# Redesigning a minibinder for a bacterial ABC transporter periplasmic protein

The target, a bacterial ABC transporter periplasmic protein: MSDRLKAIPAEKRVRAYMANPELTTYGSGKYTGLMMAHAGAVNVAASTIQGFKTVAMEQVIAWNPQVIFVQDRYPSVVNEIMTSPQWQVIDAVKYHRVYLMPDYAKAWGYPMPEAMGIGELWMAKKLYPQKFTDVDMRKVADDWYQRFYRTHYQGID

The starting binder, 63 residues long: SLSPRERFRLMRELRRLMQRIFEIFFEIDRADLKDNSELSRELEEEMERLQEEARQVMERLMQ

Structure prediction before any mutation:
């Protein structure tokens, strides 16, 4: 994974925004920003926001992210973003690149080093789908869940 | 290798640890929104301790 991502020039890296309820987001110094960076994203909030903060909608419009990620516990945020008129001017929405994160791409899988790779791989494939056409995330997640939890992965990918 | 009873106990312990880690992750965000950096730091330290415990349980389950 990292070799494919290292070849991407900084100016060609996908600009991403982590959406949460009530226009809250993660800036610099946060675990979520580290995950996004490892997956090859530029966190649009990182240069402006430190920590977890509320932002204005005008700021999100100005950032104009190419991809929006939403944590798995907030599926209603995906619906709000995709249907609200004020979001329609944002590239991520115009091109349908608003993604609900699977269960393994959050605290369940991310806080431990052994689990970070799966969530980061999922995110990298969403950011750069043509660079990861050989990766089947449902198979990867199922293999991991079977190994560690003795069950099959039944969530989204 | 682990007996089925030992594996069941470790899986329960892992579930409890991961649930607590998830709750603390949310509490850190709330502390940040209130600009309570002392609480945020204390919660991050507690989360790190729980993450190490979860890692140890995971290693035993993987053996």
């Amino acid at each position: 994974m990292s070799d494919r991502l290292k070849a991407i020039p900084a100016e060609k890296r996908v600009r991403a925004y982590m959406a949460n309820p009530e226009l809250t987001t993660y800036g610099s110094g946060k675990y979520t920003g580290l995950m996004m960076a490892h997956a090859g994203a530029v966190n649009v909030a990182a240069s402006t926001i430190q920590g977890f903060k509320t932002v204005a909608m005008e700021q999100v419009i100005a950032w104009n992210p190419q991809v929006i990620f939403v944590q798995d516990r907030y599926p209603s945020v995906v619906n709000e973003i995709m249907t609200s008129p004020q979001w329609q001017v944002i590239d991520a929405v115009k091109y349908h690149r608003v993604y609900l994160m699977p269960d393994y791409a959050k605290a369940w899988g991310y806080p431990m080093p052994e689990a970070m790779g799966i969530g980061e791989l999922w995110m990298a494939k969403k950011l750069y789908p043509q660079k990861f056409t050989d990766v089947d995330m449902r198979k990867v997640a199922d293999d991991w869940y079977q190994r560690f939890y003795r069950t099959h992965y039944q969530g989204i990918d | 290798s682990l007996s089925p009873r030992e594996r069941f106990r470790l899986m329960r312990e892992l579930r409890r640890l991961m649930q607590r880690i998830f709750e603390i992750f949310f509490e850190i965000d709330r502390a940040d929104l209130k600009d309570n950096s002392e609480l945020s730091r204390e919660l991050e330290e507690e989360m790190e301790r729980l993450q190490e415990e979860a890692r140890q349980v995971m290693e035993r389950l993987m053996q």

The binder has two helices joined by a loop. At one end of the site, binder D29, D32 and L33 gather around target F52, with target Y26 alongside, while binder D32, D35 and E44 form salt bridges with target K30 and K53. Binder F22 rests against target R73. At the other end, binder R7, M11, M58 and M62 meet target M112 and the stretch from R147 to R150.

All structures and binding changes here are computed predictions, not measurements.

1. Is F22Q/D29I/D32N/A54L predicted to let the binder engage the target more strongly? No, less strongly, and no reliable pose emerges. In the starting design, binder F22 packs against target R73, binder D29 hydrogen-bonds to target Y26, and binder D32 pairs with target K30, while position 54 has no steady partner. Isoleucine cannot make that hydrogen bond and asparagine cannot make that salt bridge, but no single edit can be blamed.

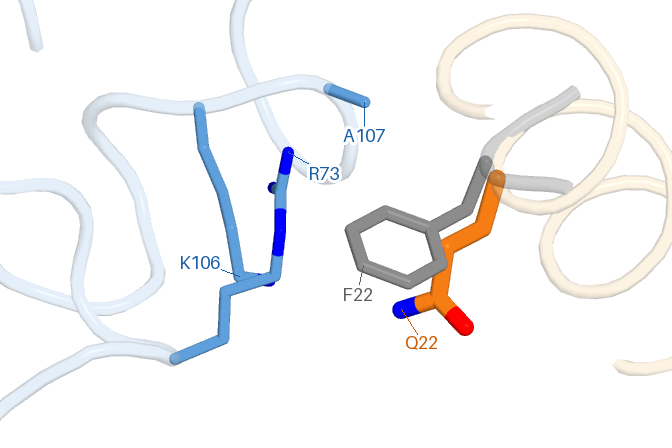
F22Q on the earlier design's pose near target R73, K106 and A107, with the old side chain gray, the new one orange and target residues blue. The close-ups each come from a single predicted structure, whose polar contacts are dashed; the text goes by what most predictions agree on, which may be fewer bonds.

2. Would swapping the best design so far for the R15Q variant improve predicted binding? No, it is a lateral change. Neither arginine nor glutamine at this first-helix position holds a steady target contact, which probably explains the indifference. Elsewhere, binder M18 gains target P111 while binder F22 leaves target R73.

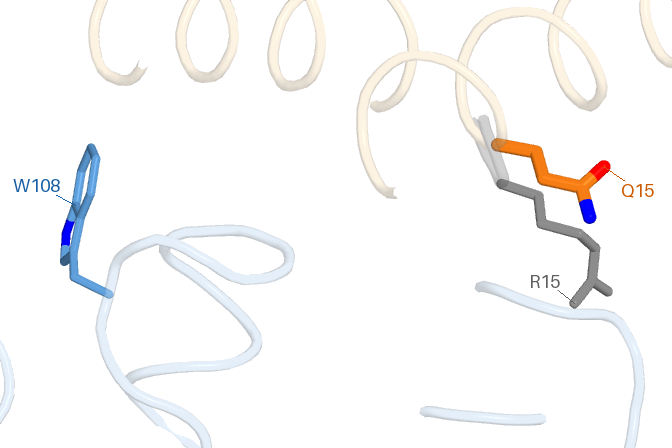
R15Q, shown with target W108.

3. Is the D29N variant expected to bind less or more avidly than the best design so far? Far more avidly, and D29N is carried forward. Asparagine keeps the aspartate's hydrogen bond to target Y26 and its packing against target Y26 and F52. The likely advantage is that a neutral amide costs less to bury beside aromatic rings than a charged carboxylate. Farther away, binder R7 gains a hydrogen bond to the backbone of target F148, binder L14 meets that residue and binder M58 reaches target P113, though binder F22 loses target R73.

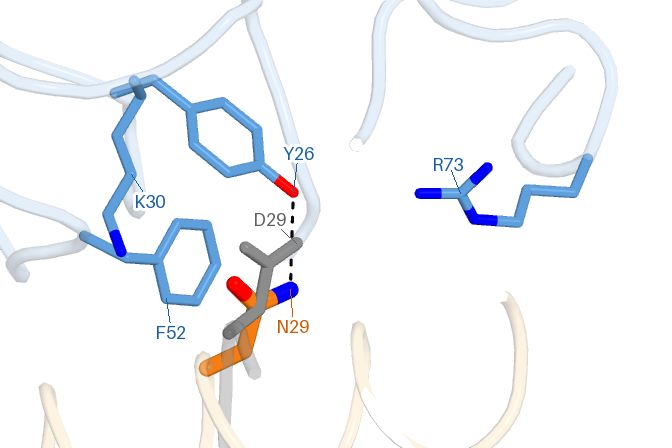
D29N among target Y26, K30, F52 and R73.

4. Is F25Y/D32A/E44K/A54I worth synthesizing for tighter binding? No, it is predicted to bind far worse, with no dependable placement. Binder D32 and E44 both pair with target K30, so the edits remove two salt bridges and put a positive charge near that lysine. This is a plausible cause, although the variant also alters binder F25, which lies against target Y26 and W108, and enlarges the noncontacting A54.

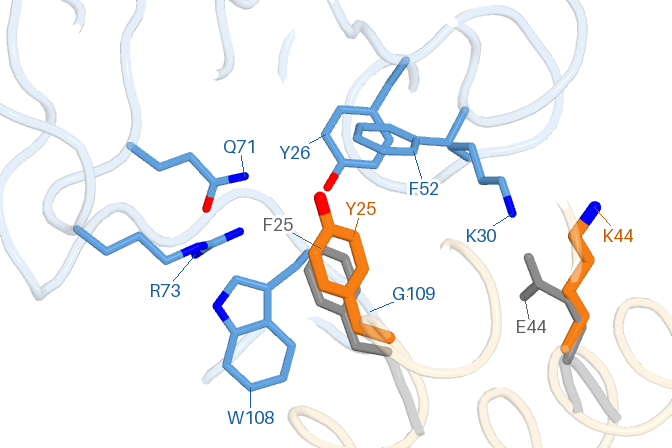
F25Y and E44K on the earlier design's pose, with target Y26, K30, F52 and W108.

5. Would the M18F variant be expected to outcompete the best design so far? No, it would plausibly lose by a wide margin, and its pose is uncertain. Binder M18, on the first helix, packs against target M112. A rigid ring may not fit among the present neighbours as flexible methionine does, but no new contacts are available to confirm this.

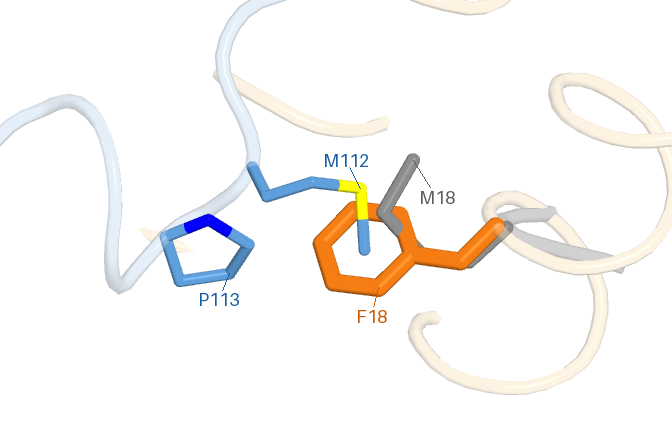
M18F on the earlier design's pose, beside target M112 and P113.

6. Will F26M/D32E/L33V/E44D strengthen the modelled interaction? No, it is much weaker, without a trustworthy pose. Binder F26 contacts target R73, binder L33 covers target F52 and K53, and binder D32 and E44 hold target K30. D32 also hydrogen-bonds with the target backbone at F52 and K53. Both acids keep their charge but change length, so reach may matter here, though the four effects cannot be separated.

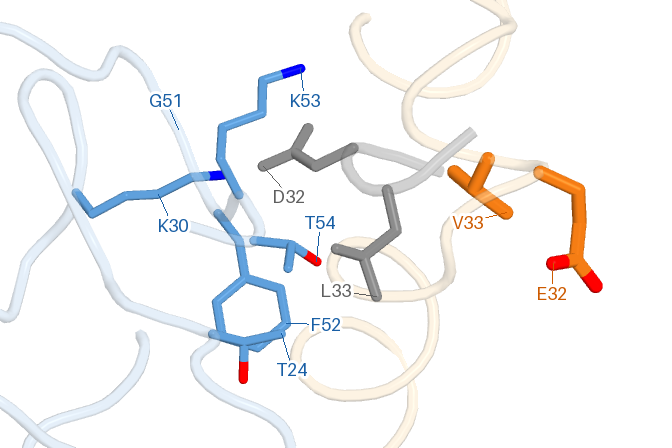
D32E and L33V on the earlier design's pose, near target K30, F52 and K53.

7. Would adopting A54S improve predicted binding? No, it is a setback. Alanine at this second-helix position has no steady contact, and serine only grazes target P111. Binder M18 shifts from target M112 to Y110 and P111, binder R7 loses its hydrogen bond to target F148, and binder M58 loses target P113. The small hydroxyl seems to disturb the fit without gaining a polar partner.

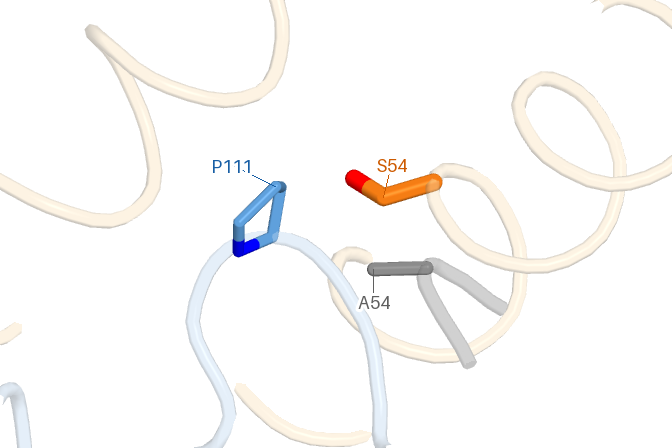
A54S beside target P111.

8. Does the F22I/F26Y/L33R/M58L variant bind less or more avidly in the prediction? Far less avidly, and it finds no convincing position. The edits disturb packing all along the site: binder F22 on target W108, binder F26 on target R73, binder L33 on target F52 and K53, and binder M58 on target M112 and P113. Arginine near target K53 could be repelled, but that is only one candidate cause.

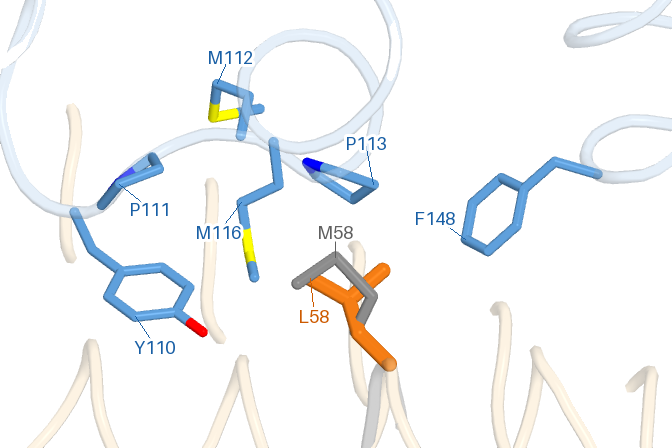
M58L on the earlier design's pose, near target M112, P113 and F148.

9. Is I21V/F22A/L33F/R55F a promising variant to make? No, its predicted binding is far worse and its pose unresolved. Binder F22 packs against target W108 and binder I21 brushes it, so shrinking both may leave a gap. Meanwhile, rings replace binder L33, beside target F52 and K53, and binder R55, which skims target Y110. Either lost packing or added bulk could be responsible.

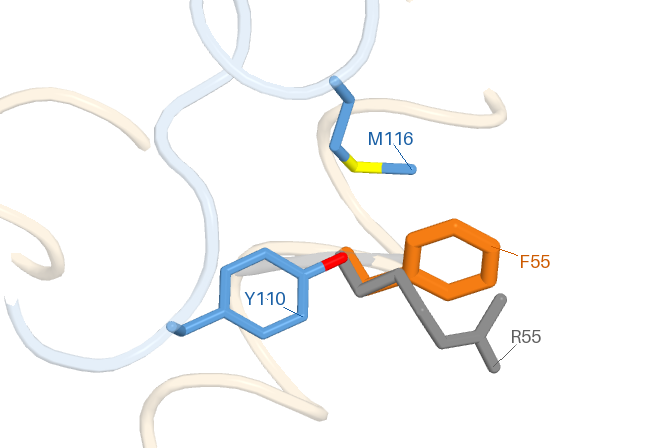
R55F on the earlier design's pose, with target Y110 and M116.

10. Would R7T be predicted to beat the best design so far in a contest for the target? No, it would plausibly lose badly, with no settled pose. Binder R7, early in the first helix, hydrogen-bonds to the backbone of target F148 despite the like charge of target R150 nearby. Threonine is probably too short to make that bond, which suggests the arginine anchors this end.

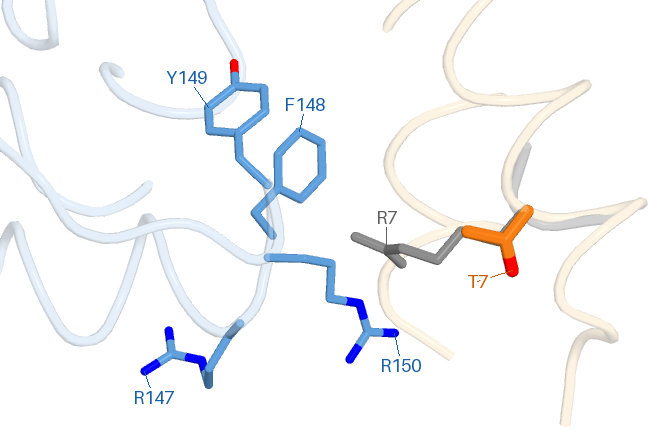
R7T on the earlier design's pose, by target R147, F148, Y149 and R150.

11. Will M18D/F22E/F25Q/Q51R let the binder grip more strongly? No, the predicted grip is about as strong. Binder position 18 loses target M112, and position 25 goes from packing on target Y26 and W108 to grazing Y26. In exchange, binder E22 leaves target W108 for a salt bridge with target R73, and binder R51 packs on target Y110, which glutamine only brushed. Binder I21 and A54 also gain Y110. Gains and losses appear to cancel.

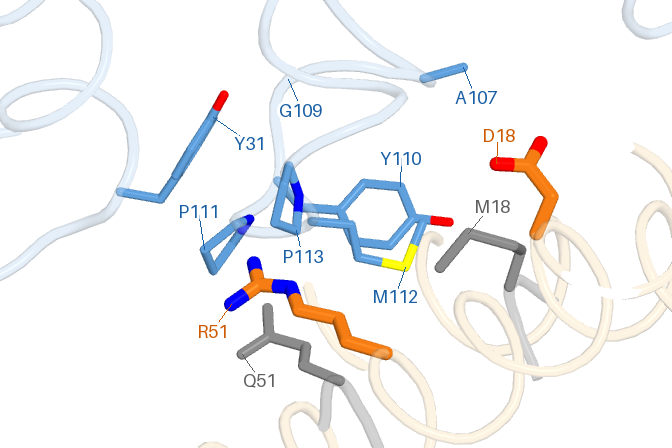
Q51R and M18D near target Y110, P111 and M112.

12. Would switching to F26M improve the computed binding? Yes, it is an improvement, and F26M is kept. The binder's phenylalanine packs against target R73, whereas methionine only lightly touches target R73 and Y74. Binder F22, one helical turn away, now regains R73. A slimmer, flexible side chain may let its neighbour settle, since its own contacts do not explain the gain.

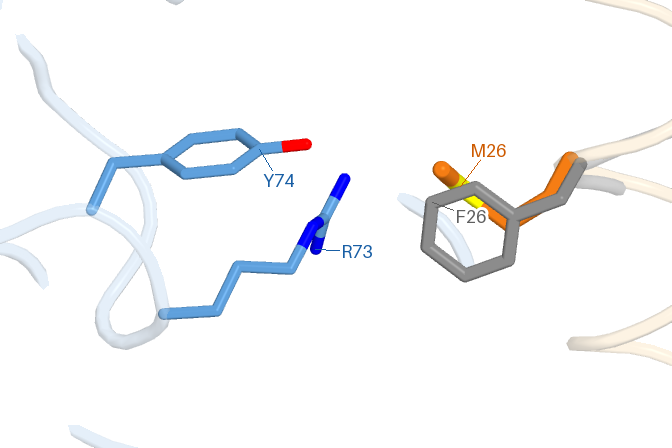
F26M next to target R73 and Y74.

13. Is the F22D variant predicted to bind less or more avidly? About equally avidly, so it is not kept. Binder F22 packs against target R73 and W108, and aspartate engages the same pair through a salt bridge and a hydrogen bond. Binder I21, F25 and M26 add packing on target W108, A107 and R73, respectively. These gains apparently just make up for the lost ring.

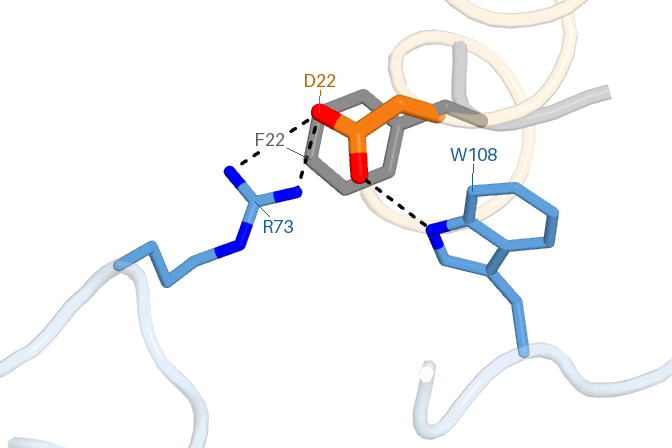
F22D with target R73 and W108.

14. Is M18R/F22Y/L33F/E44D worth making for higher affinity? No, it is expected to bind far worse, and no clear pose results. Arginine brings a charge to where binder M18 lies against target W108 and M112, and tyrosine enlarges binder F22 beside target R73 and W108. The other edits alter packing at target F52 and shorten the acid reaching target K30. Any of them could contribute.

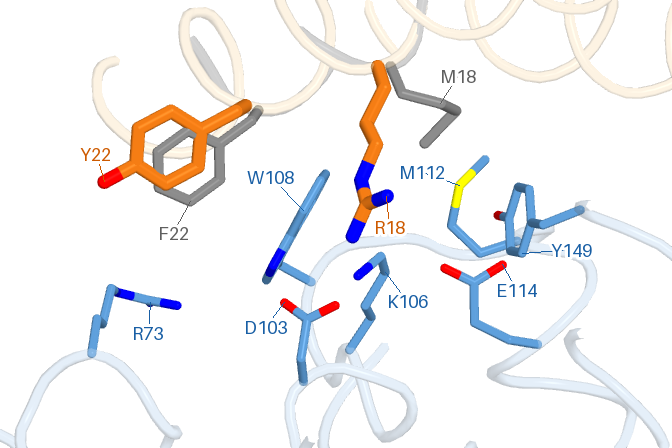
M18R and F22Y on the earlier design's pose, near target R73, W108 and M112.

15. Would M18N/F22D/E44D/E53R outcompete the best design so far? No, it is predicted to lose. Binder N18 gives up methionine's contacts with target W108 and M112, and binder D44 only grazes target K30, without a salt bridge. Binder D22 trades ring packing for a salt bridge to target R73, and binder position 53 stays out of contact. Since F22D alone is neutral, the losses at 18 and 44 are the likelier causes.

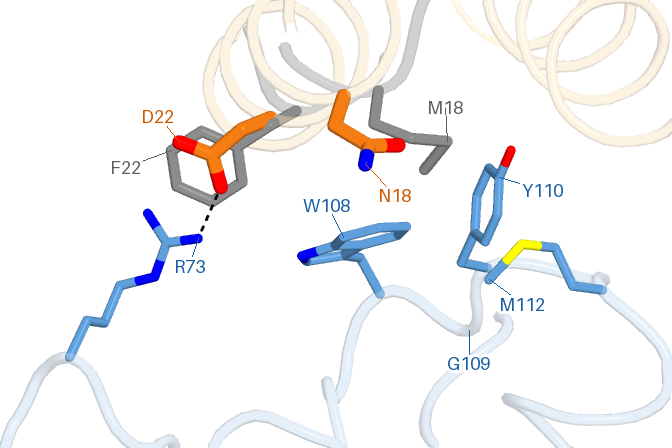
F22D and M18N with target R73, W108 and M112.

16. Will R55G give stronger predicted engagement? No, it is about the same. Neither residue at this second-helix position makes a steady target contact, so the arginine seems dispensable here. Binder I21 gains target W108 and binder Q51 hydrogen-bonds to target Y31, without net benefit.

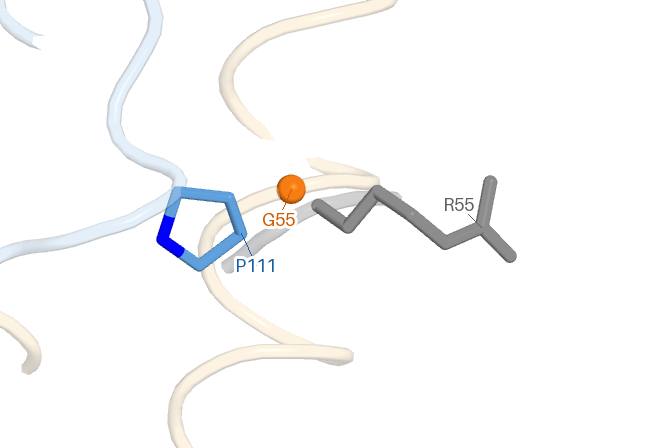
R55G near target P111.

17. Would moving to M18F/F22D/M47F/Q51R improve modelled binding? Yes, it is an improvement, and all four edits are carried forward. Binder F18 packs on target W108 and Y110, where methionine met W108 and M112. Binder F47 also reaches W108, from a position that had no steady contact. Binder D22 replaces ring packing with a salt bridge to target R73 and a hydrogen bond to W108. Binder R51 still packs on target P111 but hydrogen-bonds to the target backbone at W108 and G109 instead of Y110. M18F fares badly alone in trial 5, so its fit seems to depend on its neighbours, perhaps on the room left by a smaller residue at 22. No single edit earns the credit.

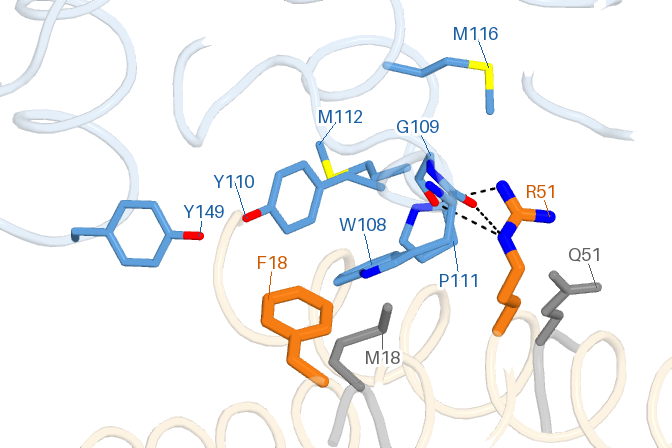
Q51R and M18F along target W108, G109, Y110, P111 and M112.

18. Is the F25Y variant expected to bind less or more avidly than the best design so far? Less avidly. Tyrosine keeps the packing on target Y26 and W108, loses target A107, and adds hydrogen bonds to target T32 and the backbone of target Y31 and T32. However, binder D32 loses its hydrogen bonds with target F52 and K53, and binder R7 loses its bond to target F148. Satisfying the hydroxyl may shift the helix, at a cost that new packing by binder M11 and R15 does not repay.

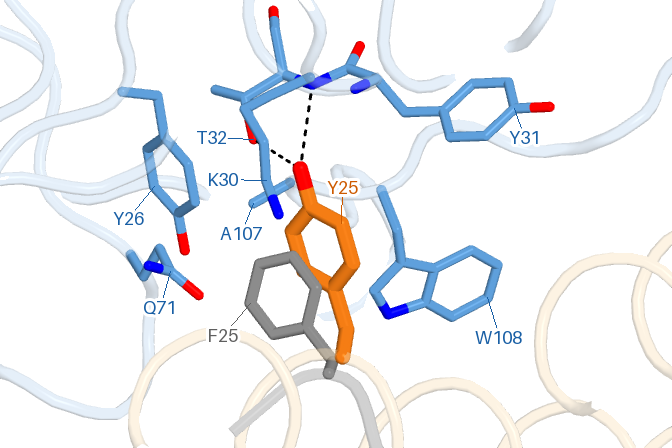
F25Y among target Y26, Y31, T32, A107 and W108.

19. Is F8E worth synthesizing for a tighter complex? Probably not, as predicted binding looks unchanged. Neither phenylalanine nor glutamate at this first-helix position has a steady target contact, so even a large chemical change seems to matter little.

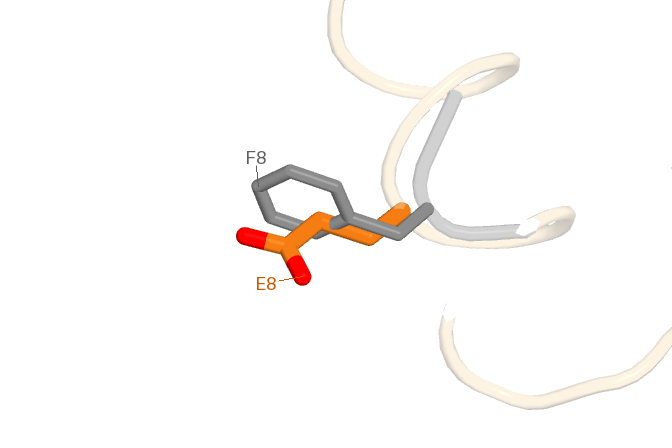
F8E, with no target residue close enough to be drawn.

The best design overall comes from trial 17 and carries M18F/F22D/F26M/D29N/M47F/Q51R. It is predicted to bind far better than the start, with a confidently modelled interface.

Its sequence: SLSPRERFRLMRELRRLFQRIDEIFMEINRADLKDNSELSRELEEEFERLREEARQVMERLMQ

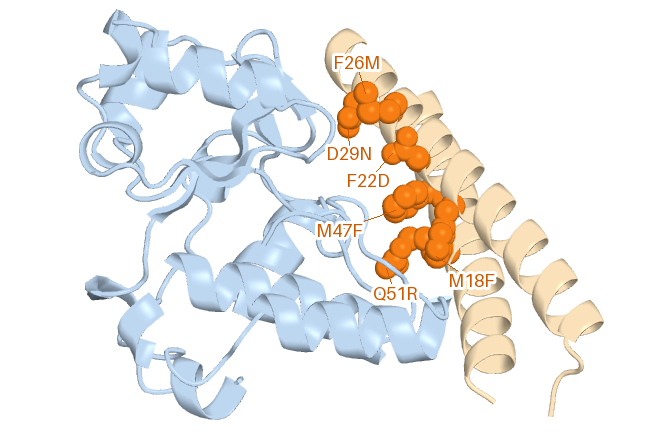
The final complex, with the target pale blue, the binder pale orange and side chains that differ from the start as orange spheres.

The predictions favor a binder that holds three parts of this target. Around target Y26 and F52, they favor neutral, hydrogen-bonding asparagine at binder position 29, phenylalanine at 25 and leucine at 33, with D32, D35 and E44 answering the target's lysines. Around target W108, they favor a combination: aromatic rings at binder 18 and 47, aspartate at 22 pairing with target R73, and arginine at 51 reaching the target backbone. Methionine suits nearby position 26 better than phenylalanine. Around target F148, they favor the long arginine at binder 7, with hydrophobic packing from M11, L14, M58, L61 and M62.

The predictions argue against threonine at binder 7, a hydroxyl added at 25 or 54, and a ring at 18 without accompanying changes. Every variant altering binder 32, 33 or 44 also fares worse, though always alongside other edits. The single edits tried at binder 8, 15 and 55 make little predicted difference.